Mutating a nanobody against metallo-beta-lactamase domain-containing protein 1

Target, metallo-beta-lactamase domain-containing protein 1: MSLPRPPPPPPSRPVHTAPLGLSRIPGAPYAVEVLQEGYSRALPDGSTQADGSVTLLRGPRLTLVDTGGALGAGAAAGAAGSPGGAPGDISHVVCTHGHSDHAGNLNLFPGATLLVGFDLSQGEGLYLPHGLGSGAPYPIDPGHVEVLPTPGHTAAHTSVLVRGTALGTVLVAGDLFEREGDEGAWQALSEDPARQERSRRQALALADVVIPGHGPPFRVLRVGGAPSGAGSSQGQPVGGGDTSHP

Starting nanobody, numbered sequentially along the chain: QVQLQESGGGLVQAGGSLRLSCAASGRTDSIEAMGWFRQAPGKEREFVAAIFFIIGGTKYVDSVKGRFTISRDNSKNTVYLEMNSLKPEDTAVYYCGAIERFDGPANYPEAYDYWGQGTQVTVSS

Predicted starting complex, target first:
């Protein structure tokens, strides 16, 4: 059996990242506010302390993305009691996946439309159809805020995309990204690392800012010959140099 | 091998609408994205829009935002470009492309492994 290995195309403009250094991103109709920065710390006994990021999308459809763990309700409780900016209560709560450090305070929002992974529900146990399982985004506010399927960390993992901020397109990623620079670490936490890698690559091709599940926000940098602010067709081949395959 | 077939081009007056289709056939289960580019006479090929197949997100060049919509038929490996409020500046040959494996931005033509033959869109003033 002869299986020639074609070389990957040469990259001309690899994707780089940098810390954002901000917890609030202005925008209209939506701003993005990190209420709680997620973390993860290994302990000497082999256990891990962790909690998920909690992010508020401030605009006409007030949206909370992830709720933290059950025993640390501060950020989610603040959002439930006094969200600010918009009249009325949180309209949507999106838990990127059903892990305990992301969905722990969902009960605080009984009046909201709830997404937990691929489960879409409204009060009194009403479950609604959606296209996330077949790859179709769910629009919270069409053209501005949508839930994307980003499978891999869990099979029904989602992320939330916010368009038109002062920093461009923001992805509230959940555990699609554990943190900036999580290469070599995220795979062990993934139910399907091959699937997650494809979701991660597509997310980095789309987003200008990523808010990860267990670290501070980071910016996606696309260095190249393309003029600033233009969609360019010139000069930057996209290489397939992914070395994470077995 | 993937084959791409565009359709839906034509002549339309300014302010009108067209819908382009791009059907992918062959070994399509590895496609990660499809997109549209256009080339006007005397100009470089320009990115128009892309759709990502796993995450479902879309990307547009600024000049078409709010007027053009890219979408996908999940069951047919077919991507559409709905073009509304057309302007004479939108006159071009529109090319469909497909990406098997992402590494970097979708708005560069070098990212695309397969191309269609193009369909002409002409917008009269």
């Amino acid at each position: 059996m002869s299986l020639p290995r074609p070389p990957p195309p040469p990259p001309s403009r690899p994707v780089h990242t940098a810390p954002l250094g901000l917890s609030r991103i202005p925008g209209a109709p939506y701003a993005v506010e990190v209420l709680q920065e997620g973390y993860s710390r290994a302990l000497p006994d082999g256990s891990t302390q962790a909690d998920g990021s909690v992010t508020l999308l401030r605009g006409p459809r007030l949206t909370l993305v992830d709720t933290g763990g059950a025993l640390g309700a501060g950020a989610a409780a603040g959002a439930a009691g006094s969200p600010g900016g918009a009249p009325g209560d949180i309209s949507h709560v999106v838990c990127t996946h059903g892990h305990s450090d992301h969905a722990g305070n969902l009960n605080l929002f009984p009046g909201a439309t709830l997404l937990v992974g691929f489960d879409l529900s409204q009060g009194e146990g009403l479950y609604l159809p959606h296209g996330l399982g077949s790859g179709a985004p769910y629009p919270i506010d069409p053209g501005h805020v949508e839930v994307l399927p980003t499978p891999g960390h869990t099979a029904a993992h989602t992320s939330v995309l916010v368009r038109g901020t002062a920093l461009g397109t923001v992805l509230v990623a959940g555990d699609l990204f554990e943190r900036e620079g999580d290469e070599g670490a995220w795979q062990a936490l993934s139910e399907d690392p091959a699937r997650q890698e494809r979701s991660r690559r597509q997310a980095l091709a789309l987003a200008d800012v990523v808010i990860p599940g267990h670290g501070p926000p980071f910016r996606v940098l696309r260095v190249g010959g393309a003029p600033s602010g233009a969609g360019s067709s010139q000069g930057q081949p996209v290489g397939g140099g992914d070395t994470s395959h077995p | 091998q993937v084959q791409l077939q565009e359709s839906g081009g034509g002549l339309v007056q300014a302010g009108g609408s067209l819908r382009l289709s791009c059907a992918a056939s062959g070994r399509t289960d590895s496609i990660e994205a499809m997109g549209w580019f256009r080339q006007a006479p005397g100009k470089e090929r320009e990115f128009v829009a892309a759709i990502f197949f796993i995450i479902g997100g879309t990307k547009y060049v600024d000049s078409v935002k709010g007027r053009f919509t890219i979408s996908r038929d999940n069951s047919k490996n077919t991507v559409y470009l709905e073009m509304n409020s057309l302007k004479p500046e939108d006159t071009a040959v529109y090319y469909c492309g497909a990406i098997e494996r992402f590494d970097g931005p979708a708005n560069y033509p070098e990212a695309y492994d397969y191309w269609g033959q193009g369909t002409q869109v002409t917008v009269s003033s």

Every structure and outcome here is a computational prediction, not a measurement.

Round 1. What happens when the nanobody has leucine in place of Phe52 and asparagine in place of Gly57, both in CDR2?

Prediction: The variant scores far below the parent sequence and is dropped. Phe52 rests against target Gln202, Ala205 and Leu206, whereas leucine only grazes Gln202. Asn57 hydrogen-bonds to target Glu146, but the nanobody shifts and its Ile55 leaves target Thr150 and Ser199. Either mutation could be responsible.

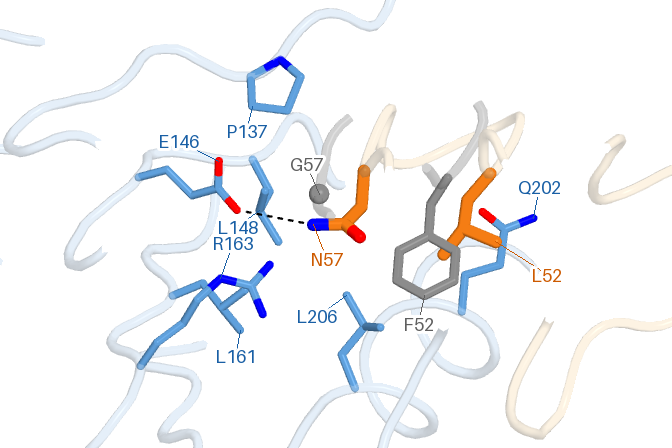
Leu52 and Asn57 near target Glu146, Gln202 and Leu206, with old side chains gray, new ones orange and target residues blue. These views use one predicted model apiece and draw its polar contacts as dashes; the description keeps to bonds found in a majority of the models.

Round 2. How does the design fare with leucine in place of Ile54 and alanine in place of Gly57 in CDR2, plus glutamate in place of Arg101 in CDR3?

Prediction: It outperforms the parent sequence in silico, and all three mutations are kept. Arg101 sits beside the like-charged target Arg201, while glutamate forms a salt bridge with it. Alanine's methyl group meets target Leu148, which glycine hardly reaches. Leu54 retains target Pro151 and Arg198 and trades side-chain contact with Gln202 for Ser199. Relief of repulsion plausibly helps, though no mutation is tested alone.

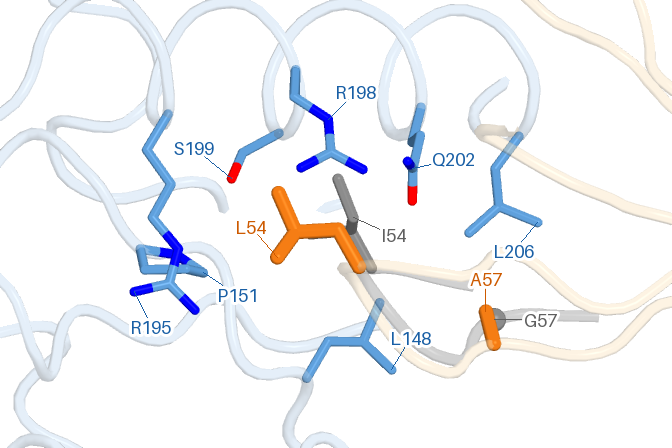
Leu54 and Ala57 with target Leu148, Pro151, Arg198 and Ser199.

Round 3. What comes of lysine in place of Pro105 and aspartate in place of Asn107, both in CDR3?

Prediction: The pair is predicted to be neutral and is not adopted. Lysine exchanges proline's contact with target Arg222 for one with Ala205 and a hydrogen bond to the Ala207 backbone, apparently an even trade. Neither residue at 107 touches the target consistently.

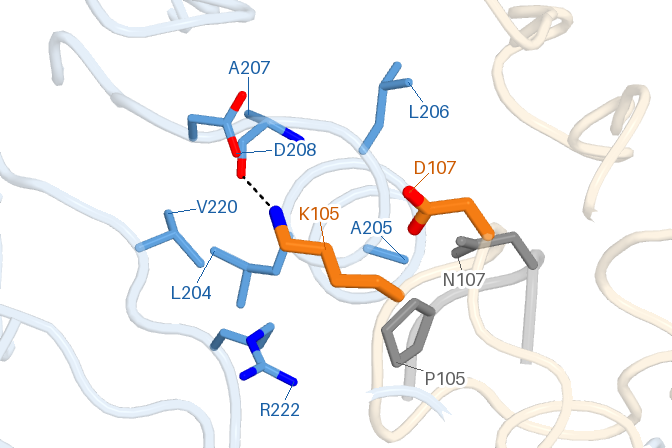
Lys105 and Asp107 with target Ala205, Ala207 and Arg222.

Round 4. What about glycine in place of Ala33 in CDR1, with arginine in place of Pro105?

Prediction: This variant scores above the parent sequence and replaces it. Arginine keeps proline's contact with target Arg222, adds Val15 and Ala205, hydrogen-bonds to the Leu204 and Ala207 backbones, and pairs with Asp208. Its branched, charged tip suits the carbonyls at a helix end. Position 33 makes no lasting contact, but an indirect contribution from glycine remains possible.

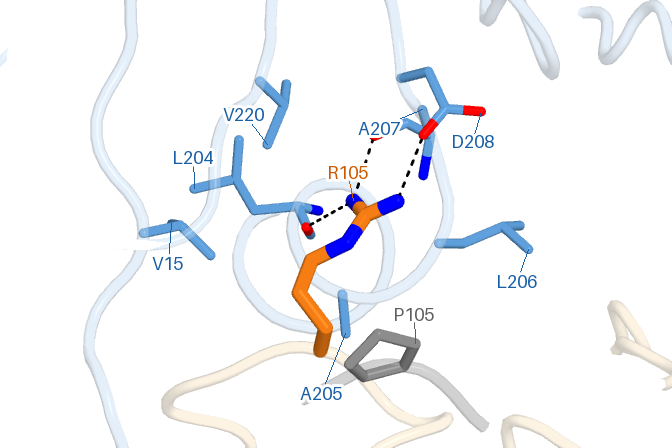
Arg105 with target Val15, Leu204, Ala207 and Asp208.

Round 5. How does CDR3 respond to valine in place of Gly104 and glutamate in place of Tyr108?

Prediction: The variant scores about level with the parent sequence, which stays. Gly104 only brushes the target, while valine lies against target Gly224. Glutamate gives up tyrosine's contact with target Arg222, and the nanobody's Arg105 moves from Arg222 to the target's Val220 backbone. These contacts appear exchangeable.

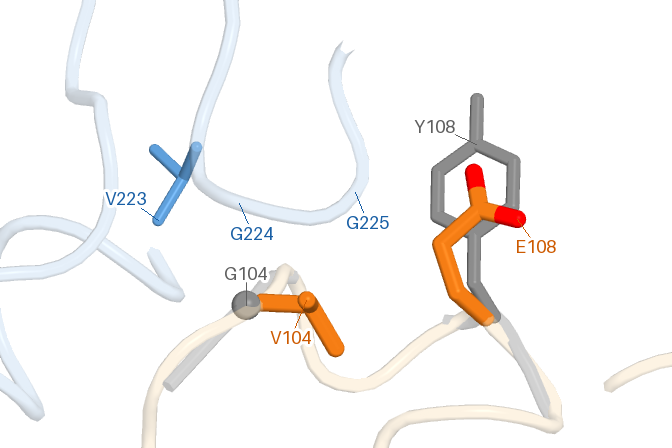
Val104 and Glu108 with target Val223, Gly224 and Gly225, the old binder overlaid on the new pose.

Round 6. What follows from aspartate in place of Gly56 in CDR2 and lysine in place of Tyr108?

Prediction: The combination is predicted to be strongly deleterious and is discarded. No reliable binding arrangement emerges, so new contacts cannot be read. Gly56 lies just within reach of target Gly135 and Pro137, where a charged side chain may not fit. Lysine could also repel target Arg222, which Tyr108 touches.

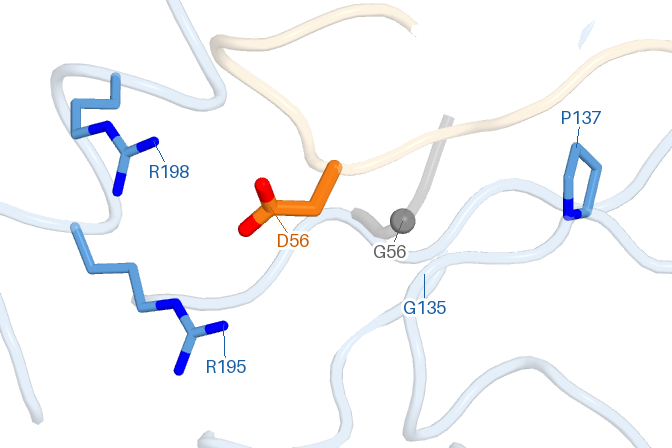
Asp56 with target Gly135 and Pro137.

Round 7. What is the effect of methionine in place of Ile55 in CDR2 and glycine in place of Ala106 in CDR3?

Prediction: The design underperforms badly in silico and is set aside. Methionine reaches target Leu148, Ala203 and Leu206, but loses isoleucine's contact with Ser199 and its backbone hydrogen bond to Gln202. Glycine loses Ala106's backbone bond to target Ala205. Extra hydrophobic contact seemingly cannot make up for these losses.

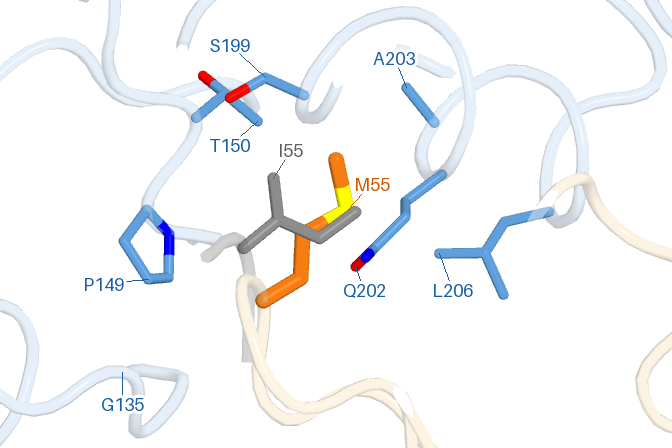
Met55 with target Thr150, Gln202, Ala203 and Leu206.

Round 8. How do glutamine in place of Glu32 in CDR1 and leucine in place of Phe52 affect the design?

Prediction: Together they are predicted to be neutral, so neither is retained. Glutamine forfeits the salt bridge to target Arg201 but adds a hydrogen bond to Gln202. Leucine loses target Ala205 while holding Gln202 and Leu206. Its tolerance here suggests that Asn57, or the different background, matters in round 1.

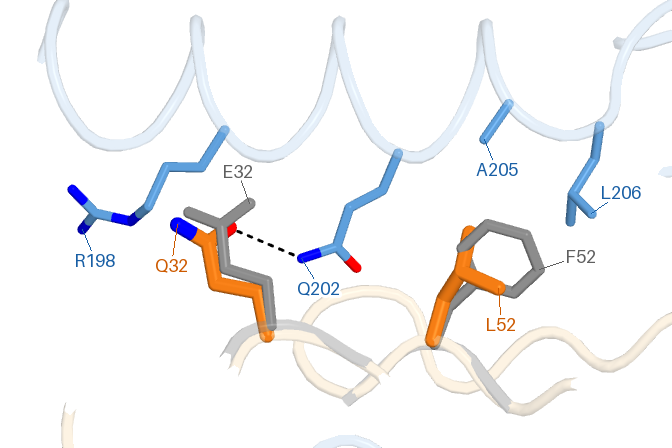
Gln32 and Leu52 with target Arg198, Gln202 and Leu206, the old binder overlaid on the new pose.

Round 9. What if CDR3 carries aspartate in place of Phe102, valine in place of Arg105 and isoleucine in place of Ala111?

Prediction: The variant falls far below the parent sequence and is dropped. Phe102 covers target Arg201, Gln202 and Ala205, and Arg105 bonds to the end of that helix. Neither shorter replacement holds any steady contact, which probably explains the decline. Position 111 stays clear of the target.

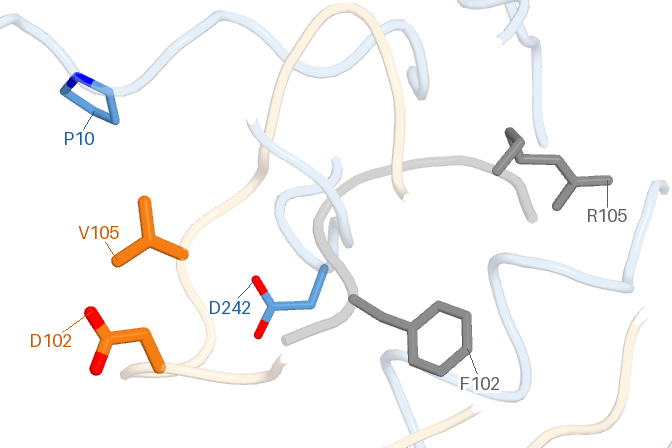
Asp102 and Val105 with target Pro10 and Asp242, the old binder overlaid on the new pose.

Round 10. What results from valine in place of Ile55 and leucine in place of Ala106?

Prediction: These mutations are predicted to be strongly deleterious and are not kept. The smaller valine keeps the backbone bond to target Gln202 and touches Leu148, but lets go of Thr150 and Ser199. Leu106 loses alanine's bond to target Ala205, and the nanobody's Glu101 loses its salt bridge. As in round 7, both positions change together, so their effects cannot be separated.

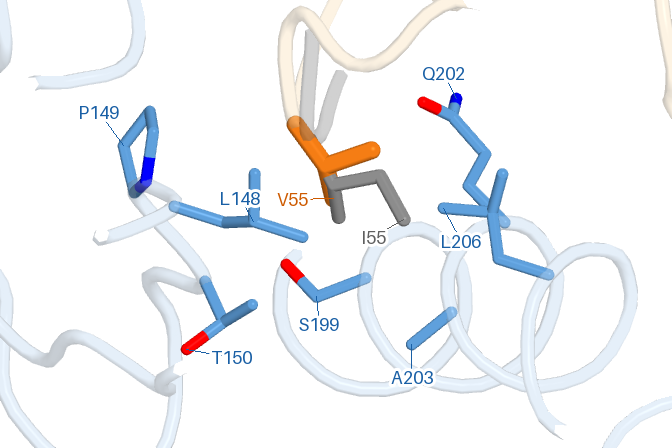
Val55 with target Leu148, Thr150, Ser199 and Gln202.

Round 11. What does the design make of isoleucine in place of Leu54 and valine in place of Ala111?

Prediction: It scores about the same, and the parent sequence stands. Both isomers at 54 touch target Pro151, Arg195 and Arg198 and bond to Gln202 through the backbone. Position 111 remains out of contact. This hints that the gain in round 2 owes more to positions 57 and 101.

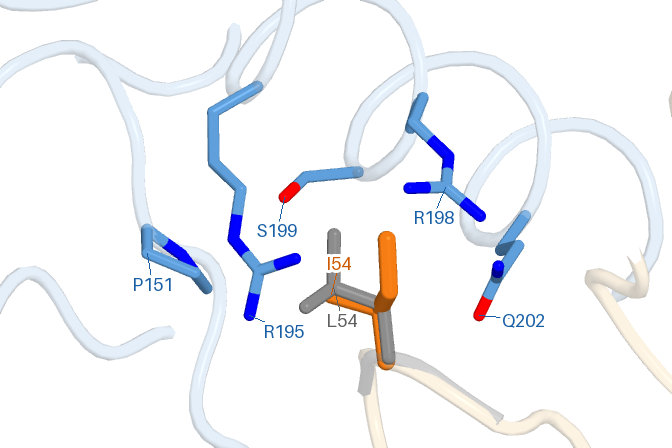
Ile54 with target Pro151, Arg195, Arg198 and Gln202.

Round 12. Where do tyrosine in place of Phe52 and isoleucine in place of Tyr108 lead?

Prediction: The variant underperforms in silico and is dropped. Tyr52 preserves the ring's contacts with target Gln202, Ala205 and Leu206 and adds a hydrogen bond to the Ala205 backbone. Ile108 loses target Arg222, but so does glutamate in the neutral round 5. The contacts do not explain this decline.

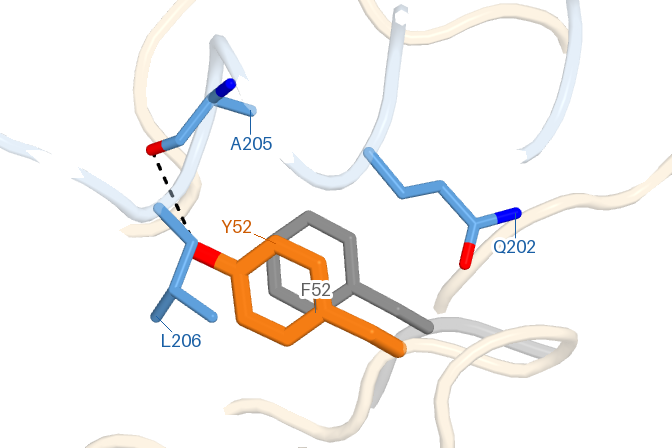
Tyr52 with target Gln202, Ala205 and Leu206.

Round 13. What happens with glutamate in place of Ala57 and glutamate in place of Gly104?

Prediction: The design scores far below the parent sequence and is discarded. Glu57 forms a salt bridge with target Arg163 and Glu104 with Arg222, but Glu57 also approaches the like-charged target Glu146. As with Asn57, the nanobody's Ile55 leaves target Thr150 and Ser199, and its Thr58 loses a backbone bond to Arg163. A larger polar residue at 57 may push CDR2 out of position.

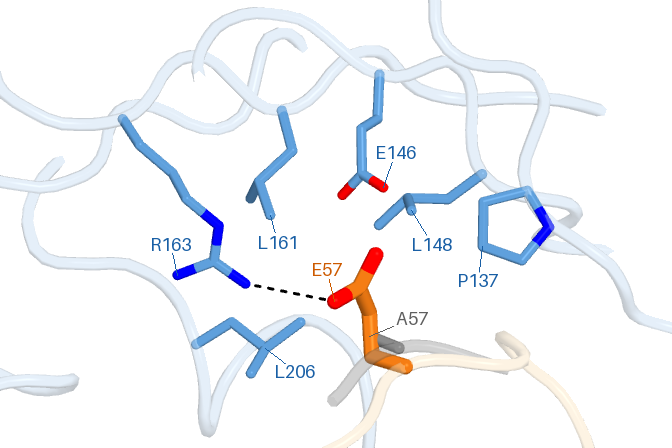
Glu57 with target Glu146, Leu148 and Arg163.

Round 14. How do leucine in place of Ile55, serine in place of Ala57 and tyrosine in place of Phe102 fare?

Prediction: The trio is predicted to be strongly deleterious and is not adopted. No dependable complex is modelled. Leucine reshapes the side chain against target Thr150, Ser199 and Gln202, while the other mutations add hydroxyls to nonpolar groups facing target Leu148 and Ala205. Any of these could disturb a close fit.

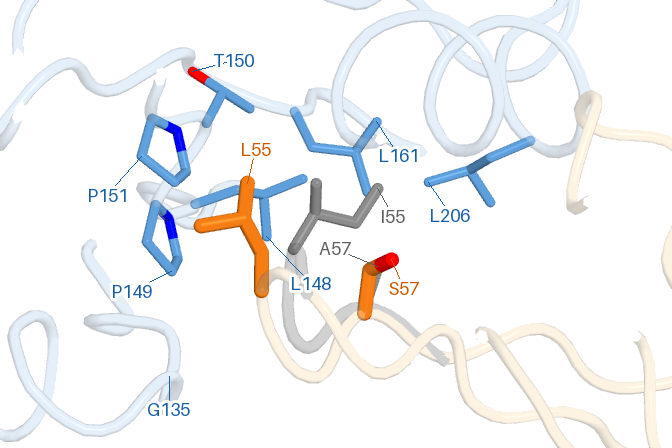
Leu55 and Ser57 with target Leu148, Thr150 and Leu206, the variant overlaid on the earlier design's pose.

Round 15. What about phenylalanine in place of Glu32, with leucine in place of Phe52 and leucine in place of Phe53 in CDR2?

Prediction: The variant underperforms severely in silico, with no trustworthy placement on the target, and is dropped. Leu52 is tolerated in round 8, so suspicion falls on the other two. Phe32 puts a bulky ring where glutamate pairs with target Arg201. Phe53 only skims target Gln202 but might support its own loop.

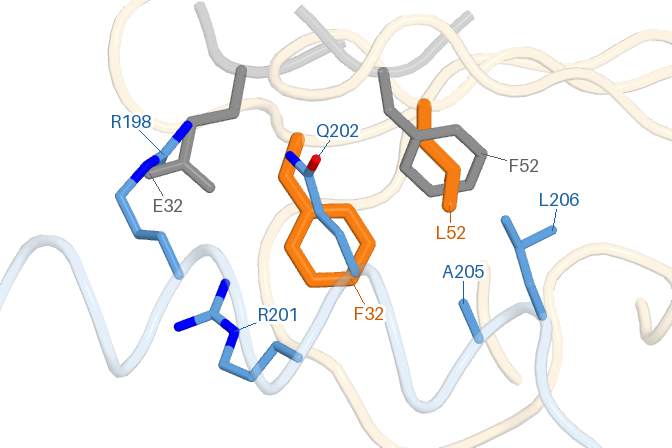
Phe32 and Leu52 with target Arg198, Arg201 and Gln202.

Round 16. How does the design respond to valine in place of Ile99 and glutamate in place of Tyr108, both in CDR3?

Prediction: It scores above the parent sequence, and both mutations are carried forward. Neither new residue touches the target steadily, and the nanobody's positions 105 and 108 both lose contact with target Arg222, so the contacts offer no explanation. Glu108 also appears in the neutral round 5, so Val99 or the pairing may matter, perhaps by reshaping CDR3.

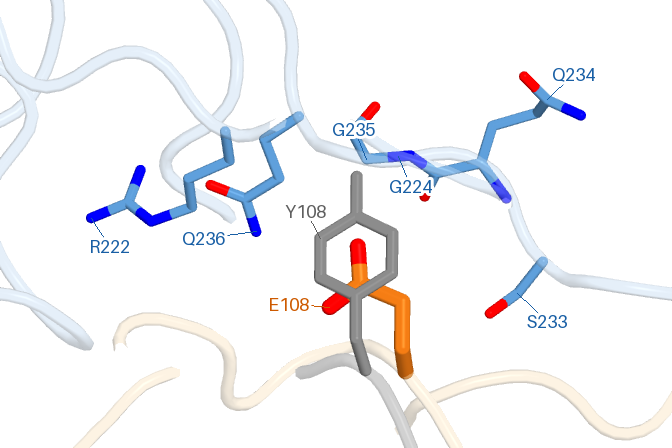
Glu108 with target Arg222, Gly224 and Gln236.

Round 17. What follows from glutamine in place of Leu54 and lysine in place of Glu108?

Prediction: The pair is predicted to be neutral, and the parent sequence stays. Glutamine keeps target Pro151 and the backbone bond to Gln202, and replaces leucine's packing against Arg195, Arg198 and Ser199 with hydrogen bonds. Lys108 merely brushes target Arg222. Its tolerance points to Asp56 as the likelier cause in round 6.

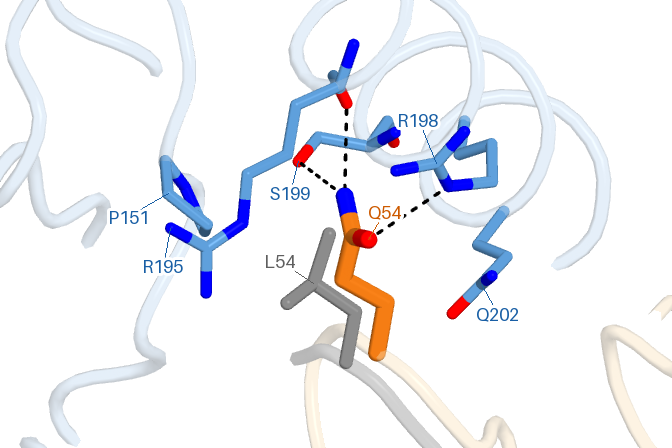
Gln54 with target Pro151, Arg195, Arg198 and Ser199.

The best design overall comes from round 16. It carries Gly33, Leu54, Ala57, Val99, Glu101, Arg105 and Glu108, and scores far above the starting nanobody with a confidently modelled interface.

Final sequence: QVQLQESGGGLVQAGGSLRLSCAASGRTDSIEGMGWFRQAPGKEREFVAAIFFLIGATKYVDSVKGRFTISRDNSKNTVYLEMNSLKPEDTAVYYCGAVEEFDGRANEPEAYDYWGQGTQVTVSS

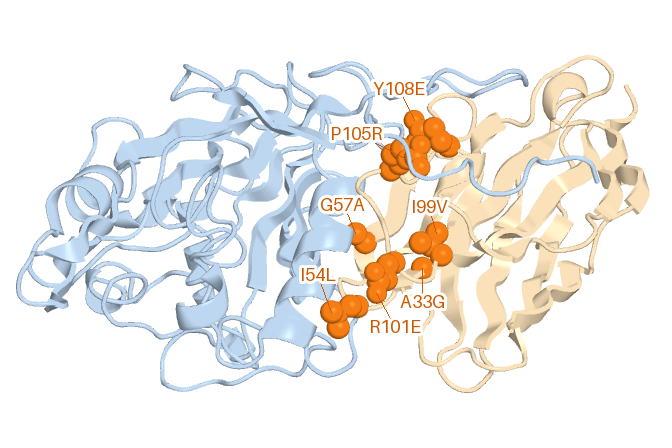
The final complex, with the target pale blue, the nanobody pale orange and side chains that differ from the start as orange spheres.

The predictions favor a nanobody that covers the target helix from Arg195 to Leu206, centered on Gln202. Phe52 and Phe102 supply nonpolar surfaces there, and positions 32, 54 and 55 make backbone hydrogen bonds to that glutamine. Every variant replacing Ile55 or Ala106 fares much worse, though always alongside other mutations. Position 54 is more forgiving, accepting leucine, isoleucine or glutamine.

The models also favor a small nonpolar residue at 57 against target Leu148, and acidic residues at 32 and 101 near target Arg201, although glutamine is tolerated at 32. Arginine appears useful at 105, but its contacts vary, and in the final model it rests on target Pro14. Position 108 accepts either charge.

The predictions argue against larger polar residues at 57, aspartate at 56, a bulky ring at 32, and shortening the side chains at 102 and 105 together. New hydrogen bonds or salt bridges bring no predicted gain in the variants that pull CDR2 from its seat.